# Designing a minibinder against a DUF2116 family Zn-ribbon protein

The target is a DUF2116 family Zn-ribbon domain-containing protein from Flavobacteriales.

Target sequence: MKNCLQCGQRLFGRRDKKFCNDFCRNTFNNQLNKENVEVIRITNNKLKKNHKILRNLIETNKETVTRTELELLGFDFNLVTSFDLNDGKIYRRVYDYVLQQNEDNNLSLKQIQ

Starting binder: DEEIIEEARELFEEFKIYLAKEDDESFEKAEEALVEMKRKIEKLSSRRRKILQKFLRKLVYFYIKKLAEFEKRKSQ

This is the structural model for those sequences.
């Protein structure tokens, strides 16, 4: 037997019934939409933080950086706008900045205009 | 939280001592102190953690600048 996806009460009637009433359905759908928007917001905030880190490094004329330095600053290597493997080298882009990985702990940073 | 903050403060004092020496080994030890500070700070309550994480990021930028200056002098 099925239970209401929102309140947990037992459902009677059609096999495709998912909610006991319109209130439960609307509440469930409103919560689901809020959760989806929150995931996007969290990811965007992380991308913004990554971008700010790279911007600050460029503003100090830093053209190379280590993985340890980026990790200490809070850079998240999994959150980039693009990832490419080209000529055996890894390139990570965060909007207008590119990190080229030269070695495990050596990266080149540049801004693309 | 207070014991963790005192441990982080001790690491900060070590960091300053190592950074002032300006040699390869001391820069490595300064970085290790920053890594340990990060680990300690991550254990704090969210309010104190946020404040000290901001401070740590400033220290990391300062460390990066000092190391770059040292490496430039070595290569001349």
């Amino acid at each position: 037997m099925k239970n209401c996806l929102q309140c947990g009460q037992r459902l009677f009637g059609r096999r495709d019934k998912k909610f006991c009433n319109d209130f439960c359905r609307n509440t469930f759908n409103n919560q689901l939409n809020k959760e989806n928007v929150e995931v996007i917001r969290i990811t965007n905030n992380k991308l913004k933080k990554n971008h700010k880190i790279l911007r600050n490094l460029i503003e100090t004329n830093k053209e190379t950086v280590t993985r340890t330095e980026l990790e200490l600053l809070g850079f998240d290597f999994n959150l980039v706008t693009s990832f490419d493997l080209n000529d055996g080298k890894i390139y990570r882009r965060v909007y207008d900045y590119v990190l080229q990985q030269n070695e495990d702990n050596n990266l080149s940073l540049k801004q693309i205009q | 939280d207070e014991e963790i903050i005192e441990e982080a403060r001790e690491l900060f004092e070590e960091f300053k001592i190592y950074l002032a020496k300006e040699d390869d080994e001391s820069f490595e030890k300064a970085e290790e102190a920053l890594v340990e500070m990060k680990r300690k700070i991550e254990k704090l309550s969210s309010r104190r953690r946020k404040i000290l994480q901001k401070f740590l990021r400033k220290l990391v930028y300062f460390y990066i600048k000092k190391l770059a200056e040292f490496e430039k002098r070595k290569s001349q």

All structures and binding effects here are model predictions, so experiments might show something different.

## Trial 1: E31T

Assuming the binder acquires E31T, the complex is predicted to be less stable. In the binder's second helix, E31 rests against target T68, close to the like-charged target E69. Threonine removes that repulsion but only grazes T68, so the lost packing may outweigh the electrostatic relief. The starting design remains the parent, on which the next replacement is made.

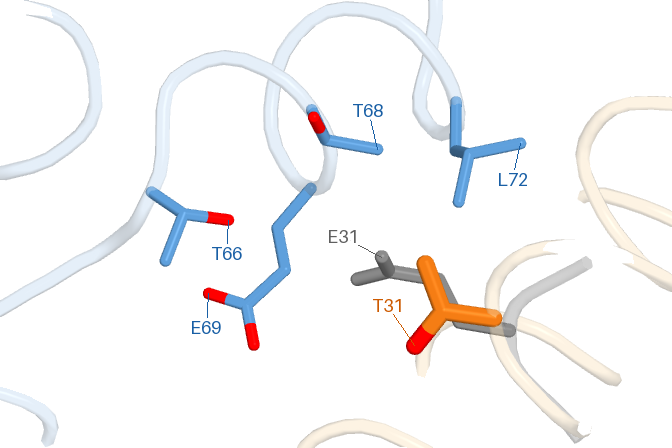
E31T near target T66, T68, E69 and L72, with the old side chain gray, the new one orange and target residues blue. In every panel, a dashed line is a polar contact in that particular model; the text follows the consensus of the predictions, so the two can differ.

## Trial 2: I64V

Should the binder carry I64V, its predicted affinity falls. I64, in the binder's third helix, lies against target K62 and E69, and valine keeps both partners. The contacts alone don't explain the drop, though a side chain one carbon smaller may fill the space less well.

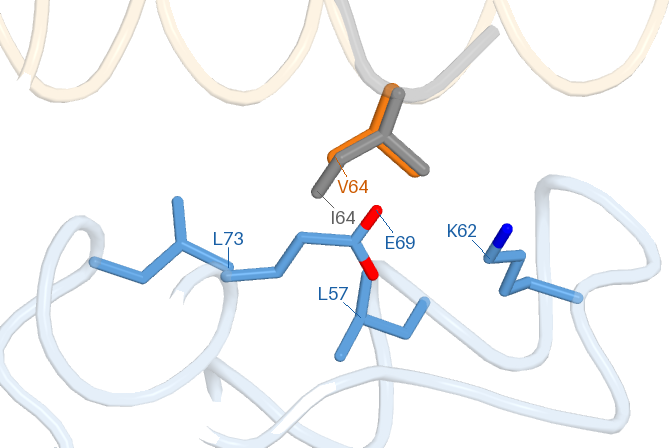
I64V beside target L57, K62, E69 and L73.

## Trial 3: I64N

I64N is likely a major setback. With asparagine in place of the isoleucine that meets target K62 and E69, the binder can no longer be placed reliably. Those charged residues also have hydrocarbon stems, which probably suit a nonpolar neighbor better than an amide that must shed water.

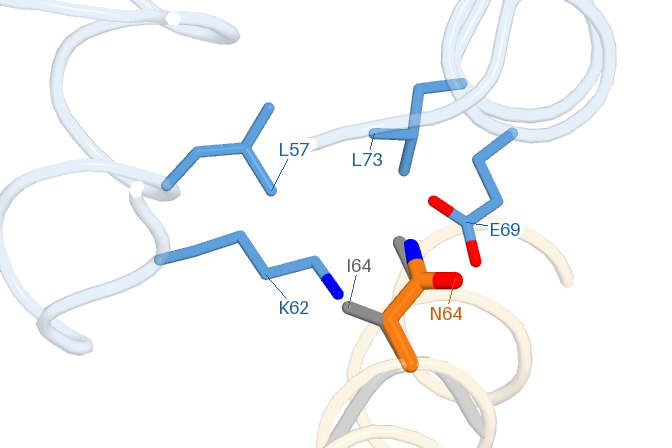
I64N overlaid on the parent's pose, with target L57, K62, E69 and L73.

## Trial 4: E31I

Put simply, E31I is predicted to make this binder stick more tightly. Isoleucine keeps the contact with target T68, adds target L72 and removes the negative charge near target E69. Threonine also removes that charge yet fares worse, so the extra hydrophobic packing probably matters. This variant becomes the parent.

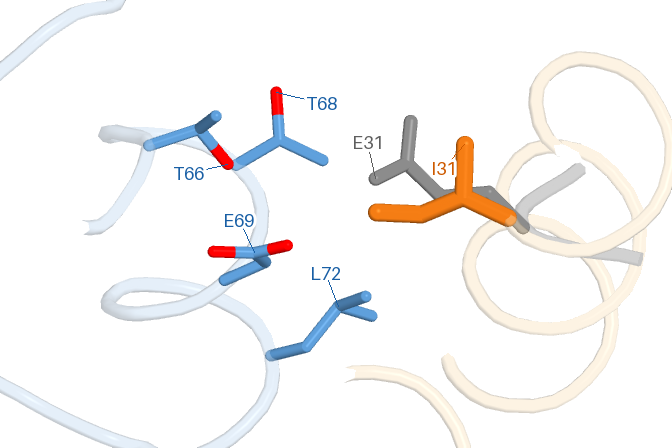
E31I beside target T66, T68, E69 and L72.

## Trial 5: Y61I

With Y61I in the binder, the modelled complex is less stable. Y61, on the binder's third helix, hydrogen-bonds to target N56 and lies across N56, L57 and L73. Isoleucine reaches only L73, which suggests that being hydrophobic is not enough without the ring's breadth. The parent keeps tyrosine.

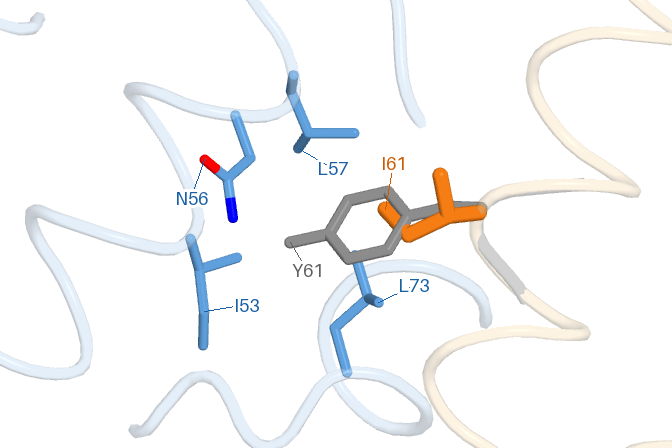
Y61I with target I53, N56, L57 and L73.

## Trial 6: K38M+I64E

Should the binder carry K38M+I64E, its affinity is expected to fall sharply. In the parent, second-helix K38 touches target L72, while binder I64 meets target K62 and E69. The variant has no dependable binding mode and is dropped. Glutamate beside target E69 is a plausible culprit, given the result with asparagine, but neither replacement is tested alone.

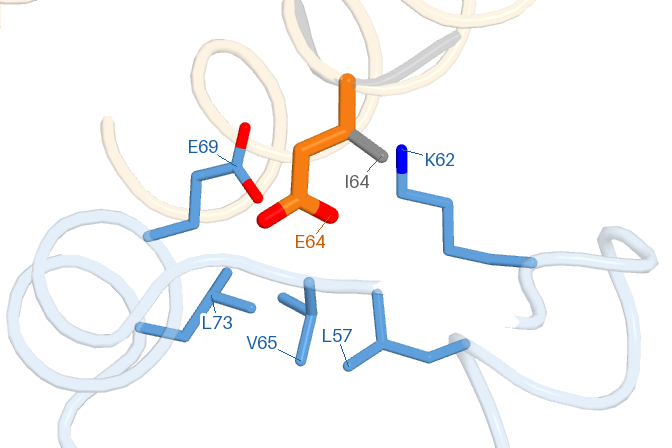
I64E overlaid on the parent's pose, with target L57, K62, V65, E69 and L73.

## Trial 7: V60M

V60M is likely a large step backward. In the binder's third helix, V60 nestles against target L72 and L73, whereas with methionine the binder's placement becomes uncertain. Both side chains are hydrophobic, so the probable trouble is length: methionine may not fit where the helices approach closely.

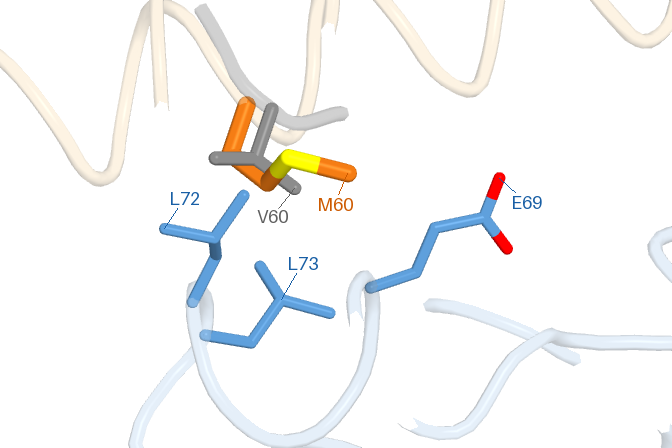
V60M beside target E69, L72 and L73.

## Trial 8: L34W

In short, L34W is predicted to make the binder stick far less tightly. Binder L34, in the second helix, makes a leucine-to-leucine contact with target L72. Tryptophan leaves no convincing docked arrangement, perhaps because its rigid double ring crowds the space around that target leucine.

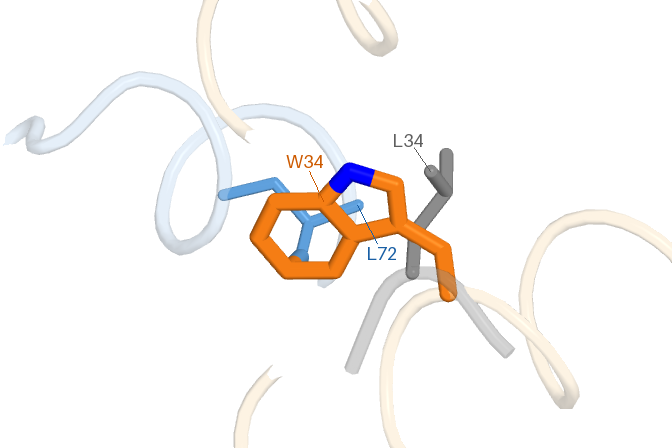
L34W next to target L72.

## Trial 9: Y61E

Assuming the binder acquires Y61E, the computed complex is much less stable. Glutamate loses tyrosine's contacts with target N56 and L57 and only brushes L73. Binder I64 picks up target L73, but binder R57 now sits near the like-charged target K49. A carboxylate seems a poor cover for this leucine-rich patch.

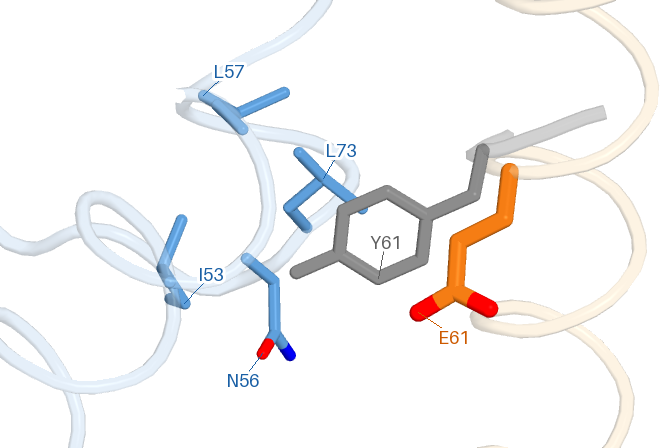
Y61E with target I53, N56, L57 and L73.

## Trial 10: V60F+Y63H

If the binder carries V60F+Y63H, its predicted affinity drops steeply. In the parent's third helix, V60 meets target L72 and L73, and Y63 leans on target E69. The variant cannot be positioned with any certainty. Crowding at binder position 60 would agree with the methionine result, although the histidine may also contribute.

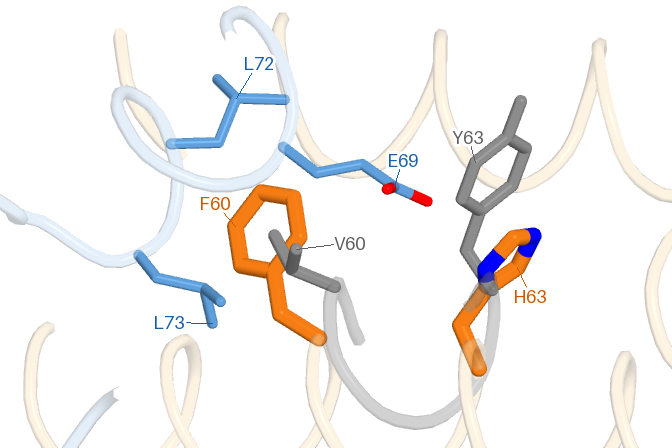
V60F+Y63H near target E69, L72 and L73.

## Trial 11: I64W

I64W is likely a wash. Tryptophan keeps target K62 and E69, adds L57, V65 and L73, and hydrogen-bonds to E69, while binder K38 gains target E71. However, binder I31 loses target T68, and binder Y61 loses both its packing and its hydrogen bond with target N56. The gains and losses appear to cancel, and the parent keeps isoleucine.

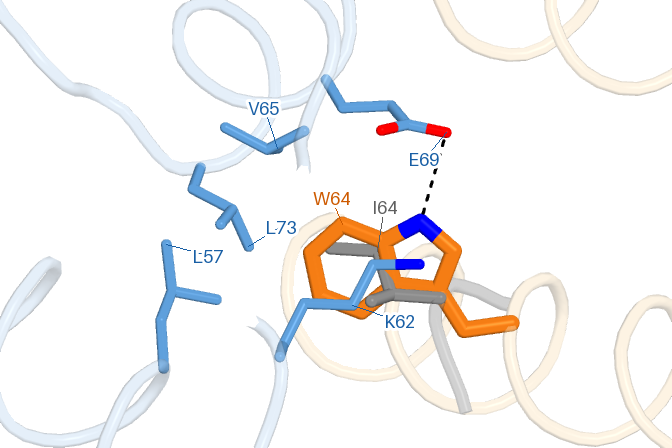
I64W among target L57, K62, V65, E69 and L73.

## Trial 12: L44M+Y61W

Put simply, L44M+Y61W is expected to tighten binding. Binder position 44 lies in a loop and makes no lasting target contact with either side chain. Binder W61 gives up the hydrogen bond to target N56 but still covers N56, L57 and L73, and binder E71 gains a salt bridge to target K62.

The larger ring is the more plausible cause, though this trial cannot separate the two replacements. Both pass into the new parent.

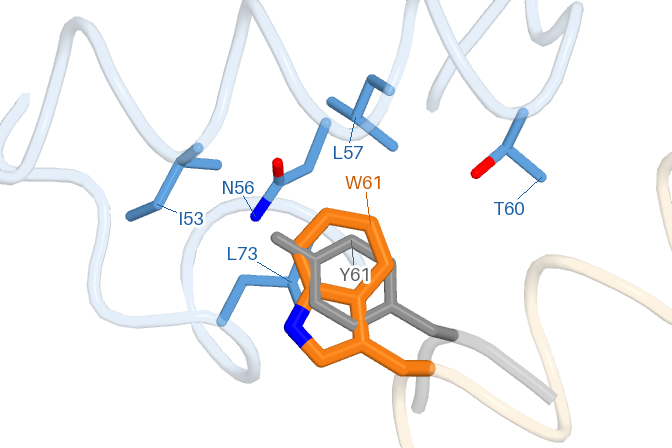
Y61W with target I53, N56, L57, T60 and L73.

## Trial 13: W61Y

Assuming the binder takes the reversion W61Y, the complex is predicted to be less stable. Tyrosine restores the hydrogen bond to target N56 but cedes target L57 to binder I64, and the salt bridge from binder E71 to target K62 disappears. Because binder M44 is still present, this isolates a benefit from tryptophan, whose broad surface seems worth more than the hydrogen bond. W61 stays.

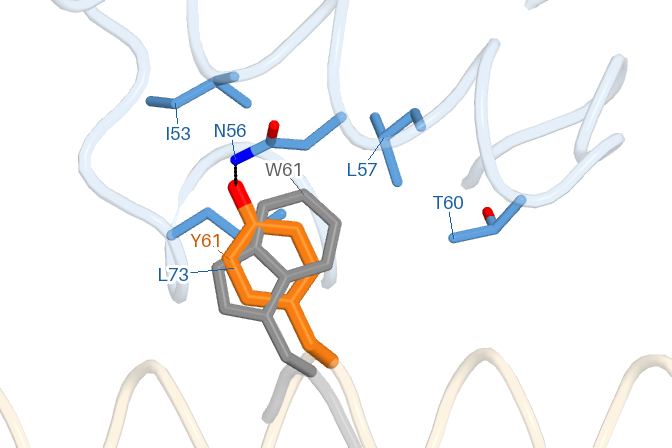
W61Y with target I53, N56, L57, T60 and L73.

## Trial 14: L67F

Should the binder carry L67F, its modelled affinity falls. L67, on the binder's third helix, lies against target K62. Phenylalanine loses that contact and merely skims target E69, while binder E71 loses its salt bridge. Leucine may help hold target K62 in place for that pairing, and the parent retains it.

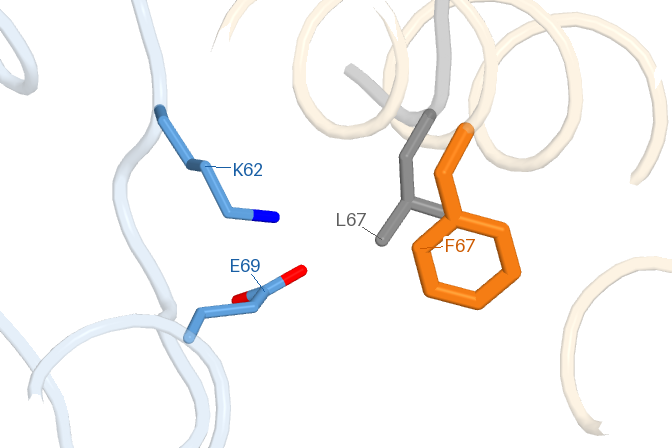
L67F near target K62 and E69.

## Trial 15: V60A

V60A is likely an improvement. Valine touches target L72 and L73, and alanine only L72, but binder L34 now meets target L72 and binder I64 reaches target L73. A smaller side chain may let the helices settle closer, which also fits the poor results for the methionine and phenylalanine variants. V60A joins the parent.

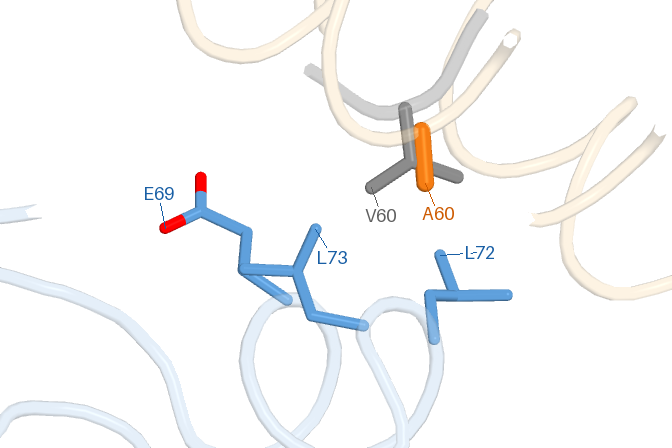
V60A beside target E69, L72 and L73.

## Trial 16: K72A

In short, K72A is predicted to leave the binder sticking about as before. Neither lysine nor alanine at this position, late in the binder's third helix, makes a persistent target contact, so there is probably little to gain or lose. The replacement is not kept.

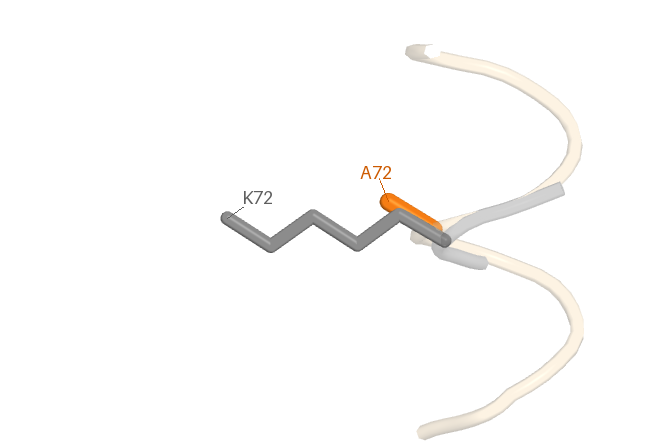
K72A on the binder, with no target residue close enough to draw.

## The final design and what this target wants

The best design comes from trial 15 and carries E31I+L44M+V60A+Y61W. It is predicted to bind far better than the starting design, with a confidently modelled interface.

Final binder: DEEIIEEARELFEEFKIYLAKEDDESFEKAIEALVEMKRKIEKMSSRRRKILQKFLRKLAWFYIKKLAEFEKRKSQ

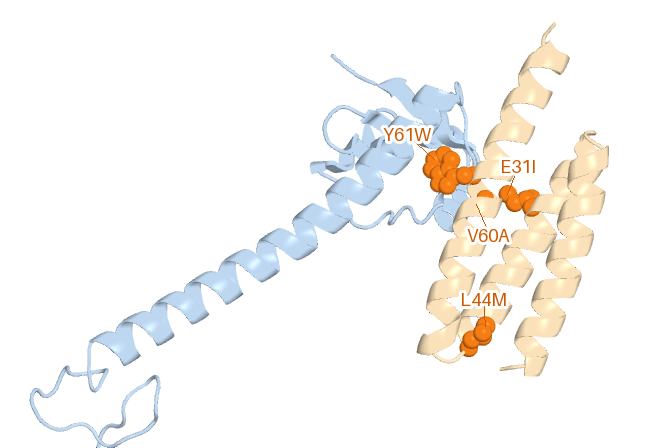
The final complex, with the target pale blue, the binder pale orange and side chains that differ from the start as orange spheres.

The predictions favor a largely hydrophobic, two-helix face built around target L72 and L73. Binder I31, L34, V35, K38 and A60 surround target L72, with I31 also reaching target T68 and E69. Binder R57 rests on target L73 and hydrogen-bonds to the backbone of both leucines.

Binder position 31 does best with a nonpolar side chain of sufficient reach, and position 60 with a very small one. Position 61 favors a broad aromatic, with tryptophan covering target I53, N56, L57 and L73. Binder position 64 wants a hydrophobe at least as large as isoleucine, though tryptophan brings no net gain. Alongside these, binder Y63 meets target E69, and binder L67 appears to support the salt bridge between binder E71 and target K62.

The predictions argue against extra bulk at binder positions 34, 60 and 67, smaller or strongly polar side chains at 64, and losing the ring at 61. They also favor judging a replacement across the whole interface, since contacts gained at one position can be lost at its neighbors.